# Substitutions in an antibody Fv against a DUF2187 domain-containing protein

The target is a DUF2187 domain-containing protein from Bacillales: MKNVKTKLTQHEAVVSIGDKKTVINIEKFQIPPDHLFNDVAFGSIVKFDVVDNHLVASVGGQITPAMFIGTIEISYEFKDKMYQAKKIEFKSE

The starting Fv has heavy (HC) and light (LC) chains, each numbered sequentially: VH: QVQLVQSGAEVKKPGASVKVSCKASGYTFTDYLINWVRQAPGQGLEWMGEIYPLKGSTYYDEKFQGRVTMTRDTSISTAYMELSRLRSDDTAVYYCARIGAFGGRAMDYWGQGTTVTVSS VL: DIQMTQSPSFLSASVGDRVTITCRASQSISSYLAWYQQKPEKAPKRLIYKASNLASGVPSRFSGSGSGTEFTLTISSLQPEDFATYYCQQSLYLPYTFGQGTKLEIK

All structures here are predicted, and every effect reflects a computed score of the interface, not a measurement.

## LC Y93Q

LC Tyr93, in CDR-L3, rests against target Gln30. What happens with glutamine in its place?

The mutant comes out ahead in the prediction and becomes the working design. Glutamine touches target Phe29 and Gln30 and hydrogen-bonds to Gln30 and the Lys28 backbone. These bonds probably outweigh HC Arg105 losing its hold on target Phe29.

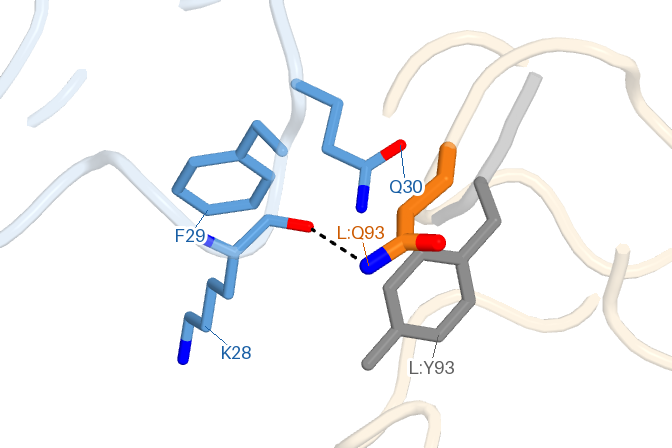
LC Y93Q, with the old side chain gray, the new one orange, and target Lys28, Phe29 and Gln30 blue. Only one of the repeated predictions is pictured each time, with dashes for its possible hydrogen bonds; the description keeps to bonds found in a majority of the models.

## HC I99K

HC Ile99, in CDR-H3, contacts target Ala66. How does lysine fare here?

It is far inferior by the score, and isoleucine stays. The prediction finds no reliable binding arrangement, so contacts cannot explain the result. In this design, the surroundings may accommodate a charge poorly.

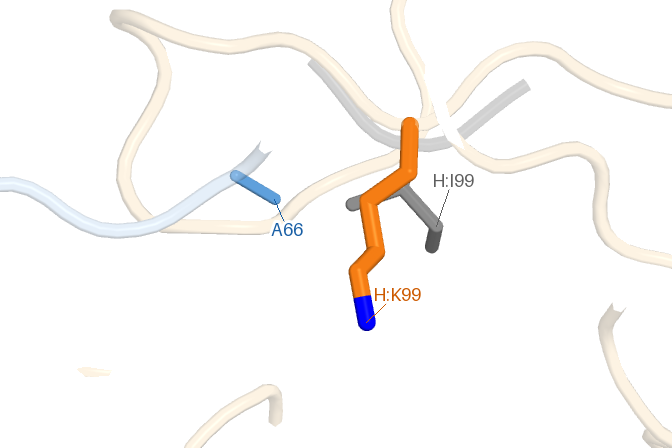
HC I99K beside target Ala66.

## LC S30Y

LC Ser30, in CDR-L1, hydrogen-bonds to target Lys28. What does a much larger tyrosine do?

The substitution is predicted to be neutral and is not kept. The ring lies against target Lys28, and HC Arg105 regains contact with target Phe29. The added packing may offset the lost bond.

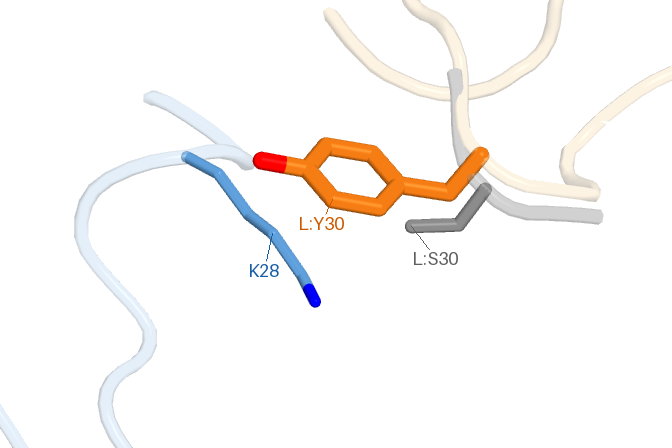
LC S30Y beside target Lys28.

## LC S30I

What if LC Ser30, with its bond to target Lys28, gives way to nonpolar isoleucine?

The prediction is again about level, so serine remains. Isoleucine contacts target Lys28, while LC Leu92 stops doing so. Packing and hydrogen bonding appear interchangeable at this position.

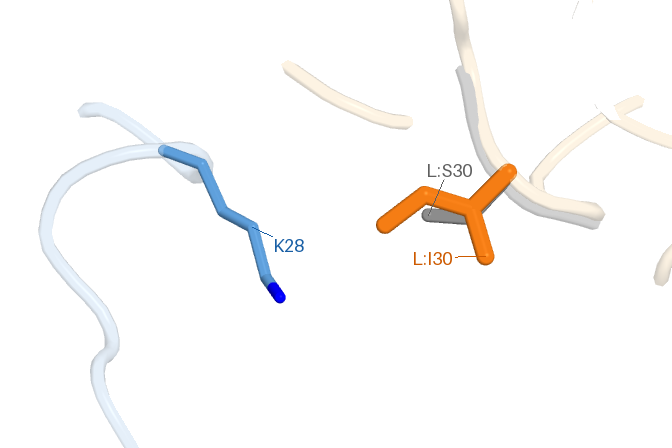
LC S30I with target Lys28.

## LC L92N

LC Leu92, in CDR-L3, sits against target Lys28 and Phe29. How does asparagine, similar in size but polar, compare?

It comes out far behind in the prediction and is dropped. The Fv can no longer be placed with confidence. The target's phenyl ring and the hydrocarbon stem of its lysine probably need a nonpolar partner.

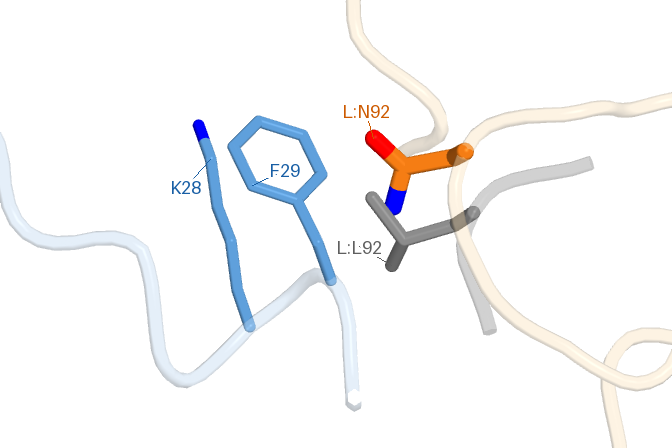
LC L92N with target Lys28 and Phe29.

## LC Q93L

LC Gln93 touches target Phe29 and hydrogen-bonds to Gln30 and the Lys28 backbone. What follows from substituting leucine?

Leucine is expected to reduce affinity, so glutamine stays. Contact with target Phe29 and Gln30 survives, but the bonds vanish, which likely explains the cost. HC Tyr59 also parts from target Pro32, and LC Leu92 from target Lys28.

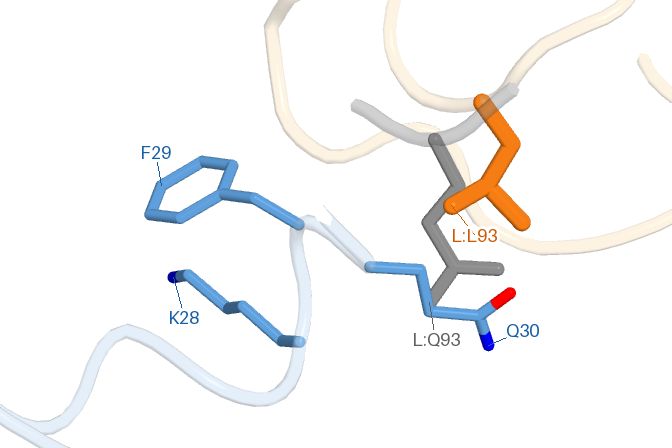
LC Q93L near target Lys28, Phe29 and Gln30.

## LC L92R

How does arginine serve in place of LC Leu92, against target Lys28 and Phe29?

It is predicted to be strongly deleterious and is discarded. Arginine reaches both residues but brings its positive charge near target Lys28, suggesting repulsion. Neighboring LC Gln93 also loses its bond to the target Lys28 backbone and its packing against Gln30.

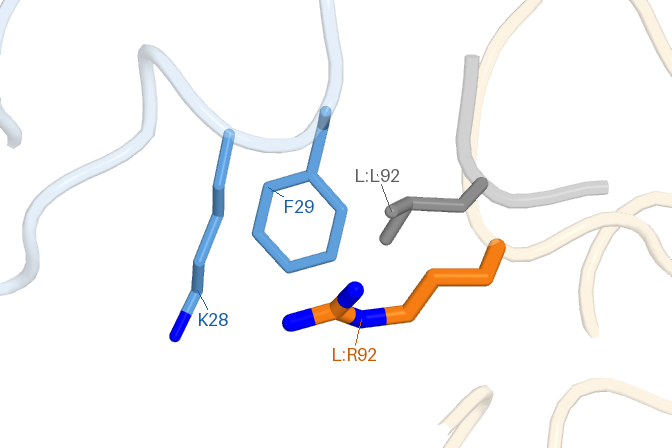
LC L92R near target Lys28 and Phe29.

## HC Y52S

HC Tyr52, in CDR-H2, lies against target His35 and Pro65. What is the effect of shrinking it to serine?

By the score this mutant is far inferior, and tyrosine is retained. No dependable model of the complex emerges. Serine has a hydroxyl too, but presumably cannot replace the broad surface that tyrosine offers the target's rings.

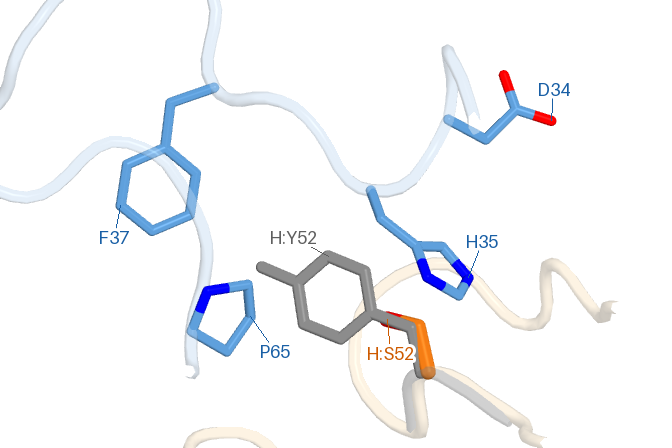
HC Y52S laid onto the earlier design's pose, with target Asp34, His35, Phe37 and Pro65.

## LC L94P

LC Leu94, in CDR-L3, touches target Pro32. What does proline, with its constrained backbone, change?

Expected affinity hardly moves, and the substitution is not adopted. Proline meets target Gln30 instead. The HC Ser57 backbone gains a hydrogen bond to target His35 as LC Gln93 loses its bond to the target Lys28 backbone, perhaps an even trade.

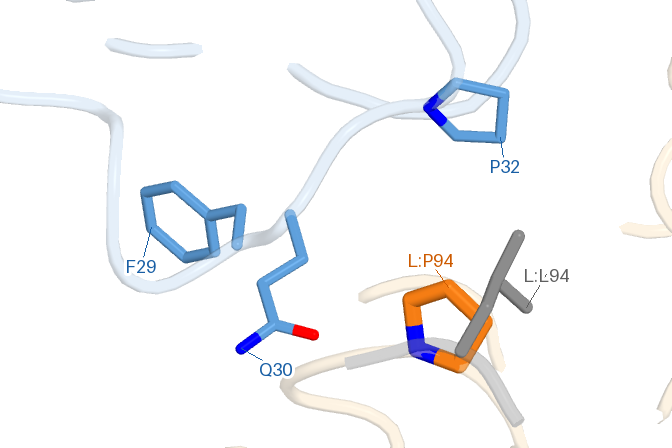
LC L94P with target Phe29, Gln30 and Pro32.

## HC Y32S + HC I51T + LC L92F + LC L94Y

HC Tyr32 (CDR-H1) and HC Ile51 (CDR-H2) make no consistent target contact. LC Leu92 meets target Lys28 and Phe29, and LC Leu94 meets target Pro32. What if the HC pair becomes smaller and the LC pair aromatic?

The combination is superior by the score and becomes the working design. LC Phe92 keeps leucine's partners. LC Tyr94 spreads across target Gln30, Ile31 and Pro32, and its backbone hydrogen-bonds to Gln30 and the Phe29 backbone. HC Ser32 and HC Thr51 only graze target Pro65 and His35, respectively.

Elsewhere, HC Lys55 shifts its hydrogen bond from the backbone of target Asp34 to that of Leu36, and HC Ser57 bonds to the target Asp34 backbone. HC Ala101 reaches target Phe68, while HC Ile99 loosens from target Ala66. The wider CDR-L3 contact may contribute, but no single substitution can be credited.

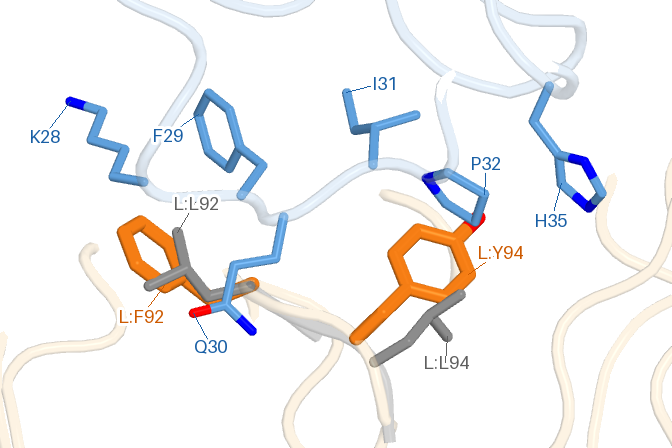
LC L92F + LC L94Y with target Lys28 through Pro32 and His35.

## LC Q93Y

LC Gln93 still contacts target Phe29 and Gln30 and bonds to the Lys28 backbone. How does the original tyrosine do between its new aromatic neighbors?

It comes out behind in the prediction, so glutamine is kept. Tyrosine leans on target Lys28 and Phe29 without the backbone bond, a likely source of the deficit. LC Phe92 also loses target Lys28, although LC Tyr32 gains a hydrogen bond to target Glu93.

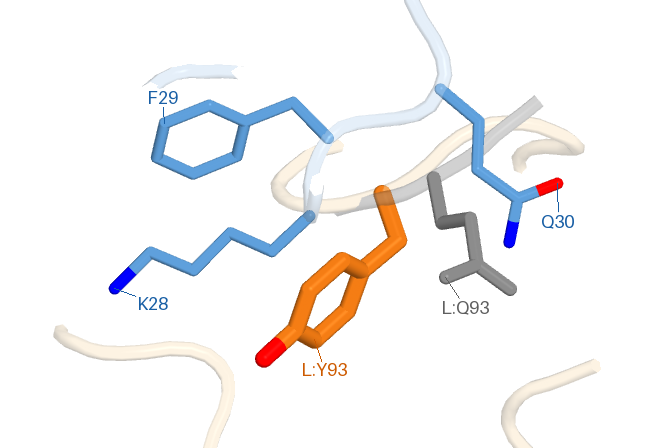
LC Q93Y beside target Lys28, Phe29 and Gln30.

## HC I99K

HC Ile99 now only brushes target Ala66. What does lysine do in this working design?

Here it is predicted to be beneficial, and it is carried forward. Lysine settles against target Ala66 as HC Arg105 leaves that residue, and LC Tyr32 hydrogen-bonds to target Glu93. The longer side chain may span a gap opened by the combined substitutions, though contacts explain the reversal only partly. A result in one background need not hold in another.

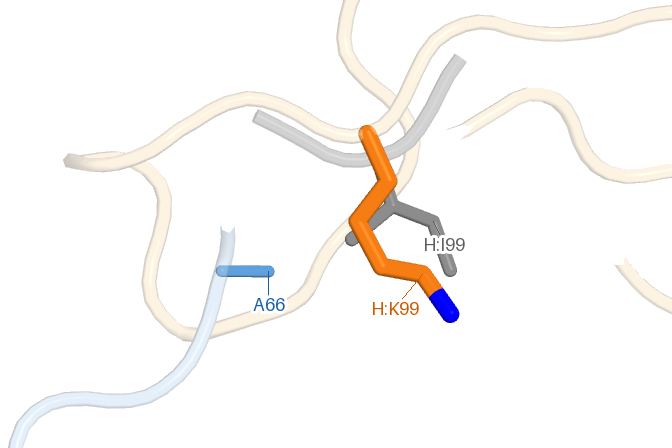
HC I99K with target Ala66.

## HC G100E

HC Gly100, in CDR-H3, has only faint contact with target Pro65 and Ala66. What comes of adding a glutamate side chain?

The score is essentially unchanged, and glycine stays. Glutamate is just as marginal a contact, which may explain the indifference, although HC Ala101 gains a main-chain hydrogen bond with the target Pro65 backbone.

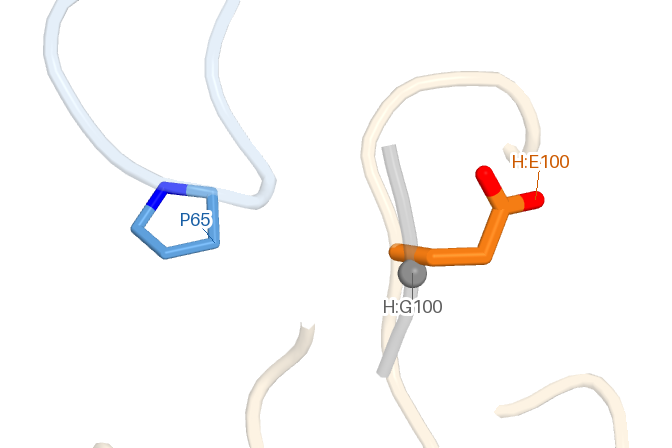
HC G100E near target Pro65.

## HC L33D

HC Leu33, in CDR-H1, rests on target Pro65. How is aspartate received?

It is expected to reduce affinity sharply and is set aside. The modelled placement is too uncertain to show new contacts. A carboxylate probably pays to shed water beside proline's nonpolar ring and gains little in return.

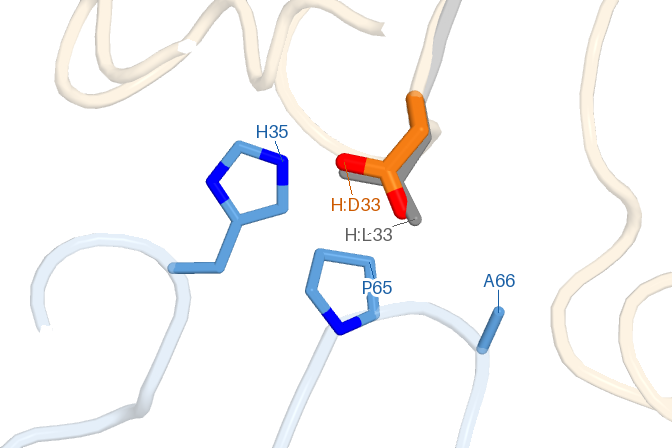
HC L33D laid onto the earlier design's pose, with target His35, Pro65 and Ala66.

## HC K99V

HC Lys99 lies against target Ala66. How does short, uncharged valine compare?

Valine is inferior by the score, so lysine remains. It scarcely reaches target Ala66, much like isoleucine in this background, suggesting that length matters here. HC Arg105 picks up target Ala66, and LC Tyr32 exchanges its bond to target Glu93 for contact with Phe29. LC Gln93 and LC Tyr94 lose their bonds to target Gln30.

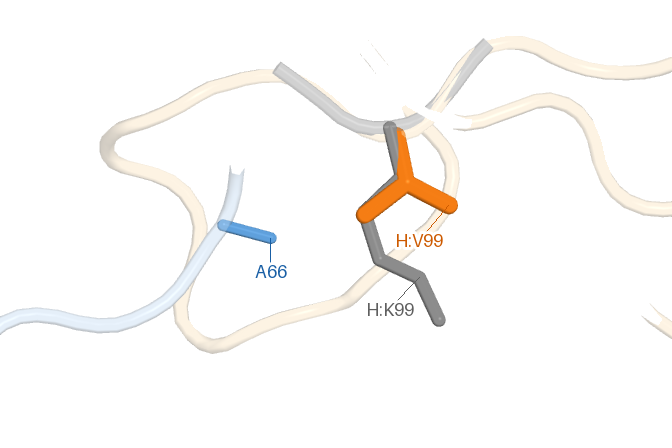
HC K99V beside target Ala66.

## LC Q93S

LC Gln93 touches target Phe29 and Gln30, bonding to Gln30 and the Lys28 backbone. What happens with the smaller serine?

The substitution is predicted to be neutral and is not taken up. Serine preserves the hydrogen bonds and the contact with target Phe29, giving up only the packing against Gln30. Since leucine and tyrosine lack those bonds, bonding seems to matter more than bulk.

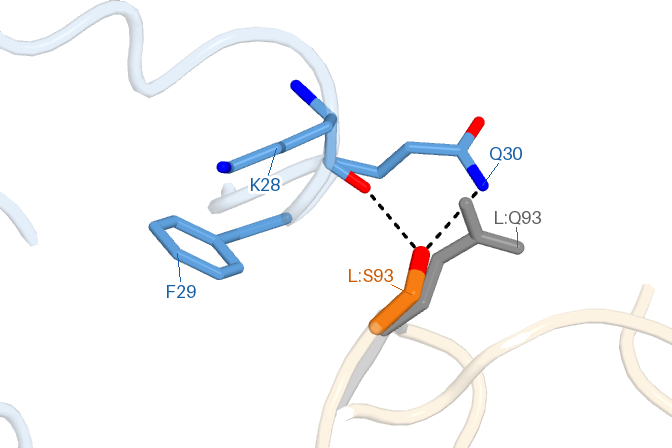
LC Q93S with target Lys28, Phe29 and Gln30.

## HC S57R

HC Ser57, in CDR-H2, sits against target Asp34 and hydrogen-bonds to its backbone and to His35. What does arginine do beside this acidic residue?

The mutant falls far behind in the prediction, with no trustworthy bound structure, and serine is retained. Despite the complementary charge, arginine is probably too large for a site where serine closely approaches the target backbone.

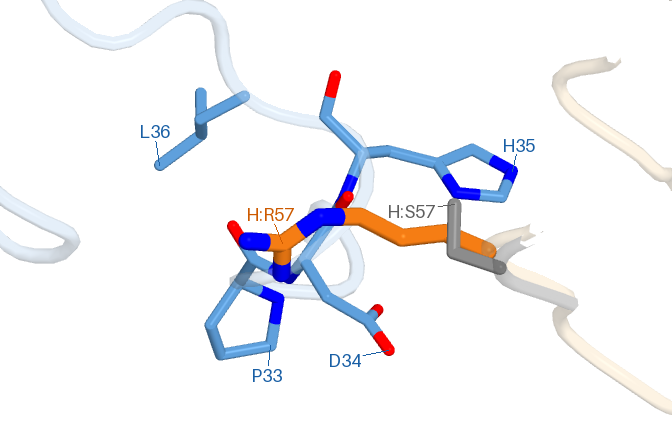
HC S57R laid onto the earlier design's pose, with target Pro33, Asp34, His35 and Leu36.

## The resulting design and the target's preferences

The best design carries HC Y32S + HC I51T + HC I99K + LC L92F + LC Y93Q + LC L94Y. It is far superior to the start by the score, and its interface is predicted with moderate confidence.

Its sequence is: VH: QVQLVQSGAEVKKPGASVKVSCKASGYTFTDSLINWVRQAPGQGLEWMGETYPLKGSTYYDEKFQGRVTMTRDTSISTAYMELSRLRSDDTAVYYCARKGAFGGRAMDYWGQGTTVTVSS VL: DIQMTQSPSFLSASVGDRVTITCRASQSISSYLAWYQQKPEKAPKRLIYKASNLASGVPSRFSGSGSGTEFTLTISSLQPEDFATYYCQQSFQYPYTFGQGTKLEIK

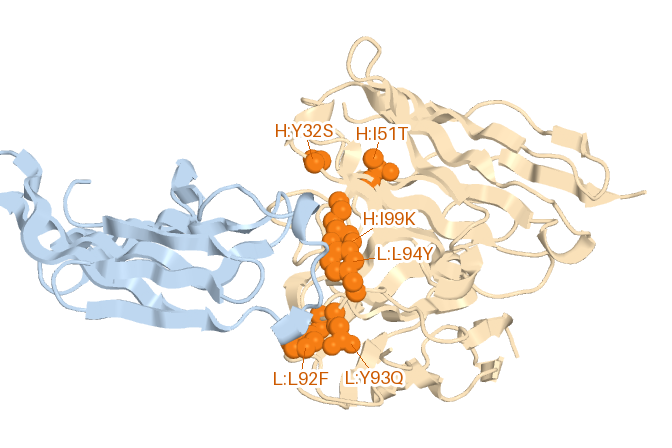
The final complex, with the target pale blue, the Fv pale orange, and side chains that differ from the start as orange spheres.

Along target Lys28 to Pro32, the predictions favor a nonpolar side chain at LC 92 and a hydrogen-bonding glutamine or serine at LC 93. LC Tyr94 extends this contact, though its own contribution is untested. Around target Asp34, His35 and Pro65, they favor nonpolar HC Leu33, aromatic HC Tyr52 and small, polar HC Ser57. Beside target Ala66, lysine is preferred at HC 99, but only after the combined substitutions. HC Phe102 against target Phe68 and the salt bridge from LC Lys50 to target Glu93 also feature in the model, but neither is probed.

The predictions disfavor asparagine or positive charge at LC 92, leucine or tyrosine at LC 93, an acid at HC 33, loss of the ring at HC 52, and bulky arginine at HC 57. LC 30 and HC 100 appear to leave room for variation.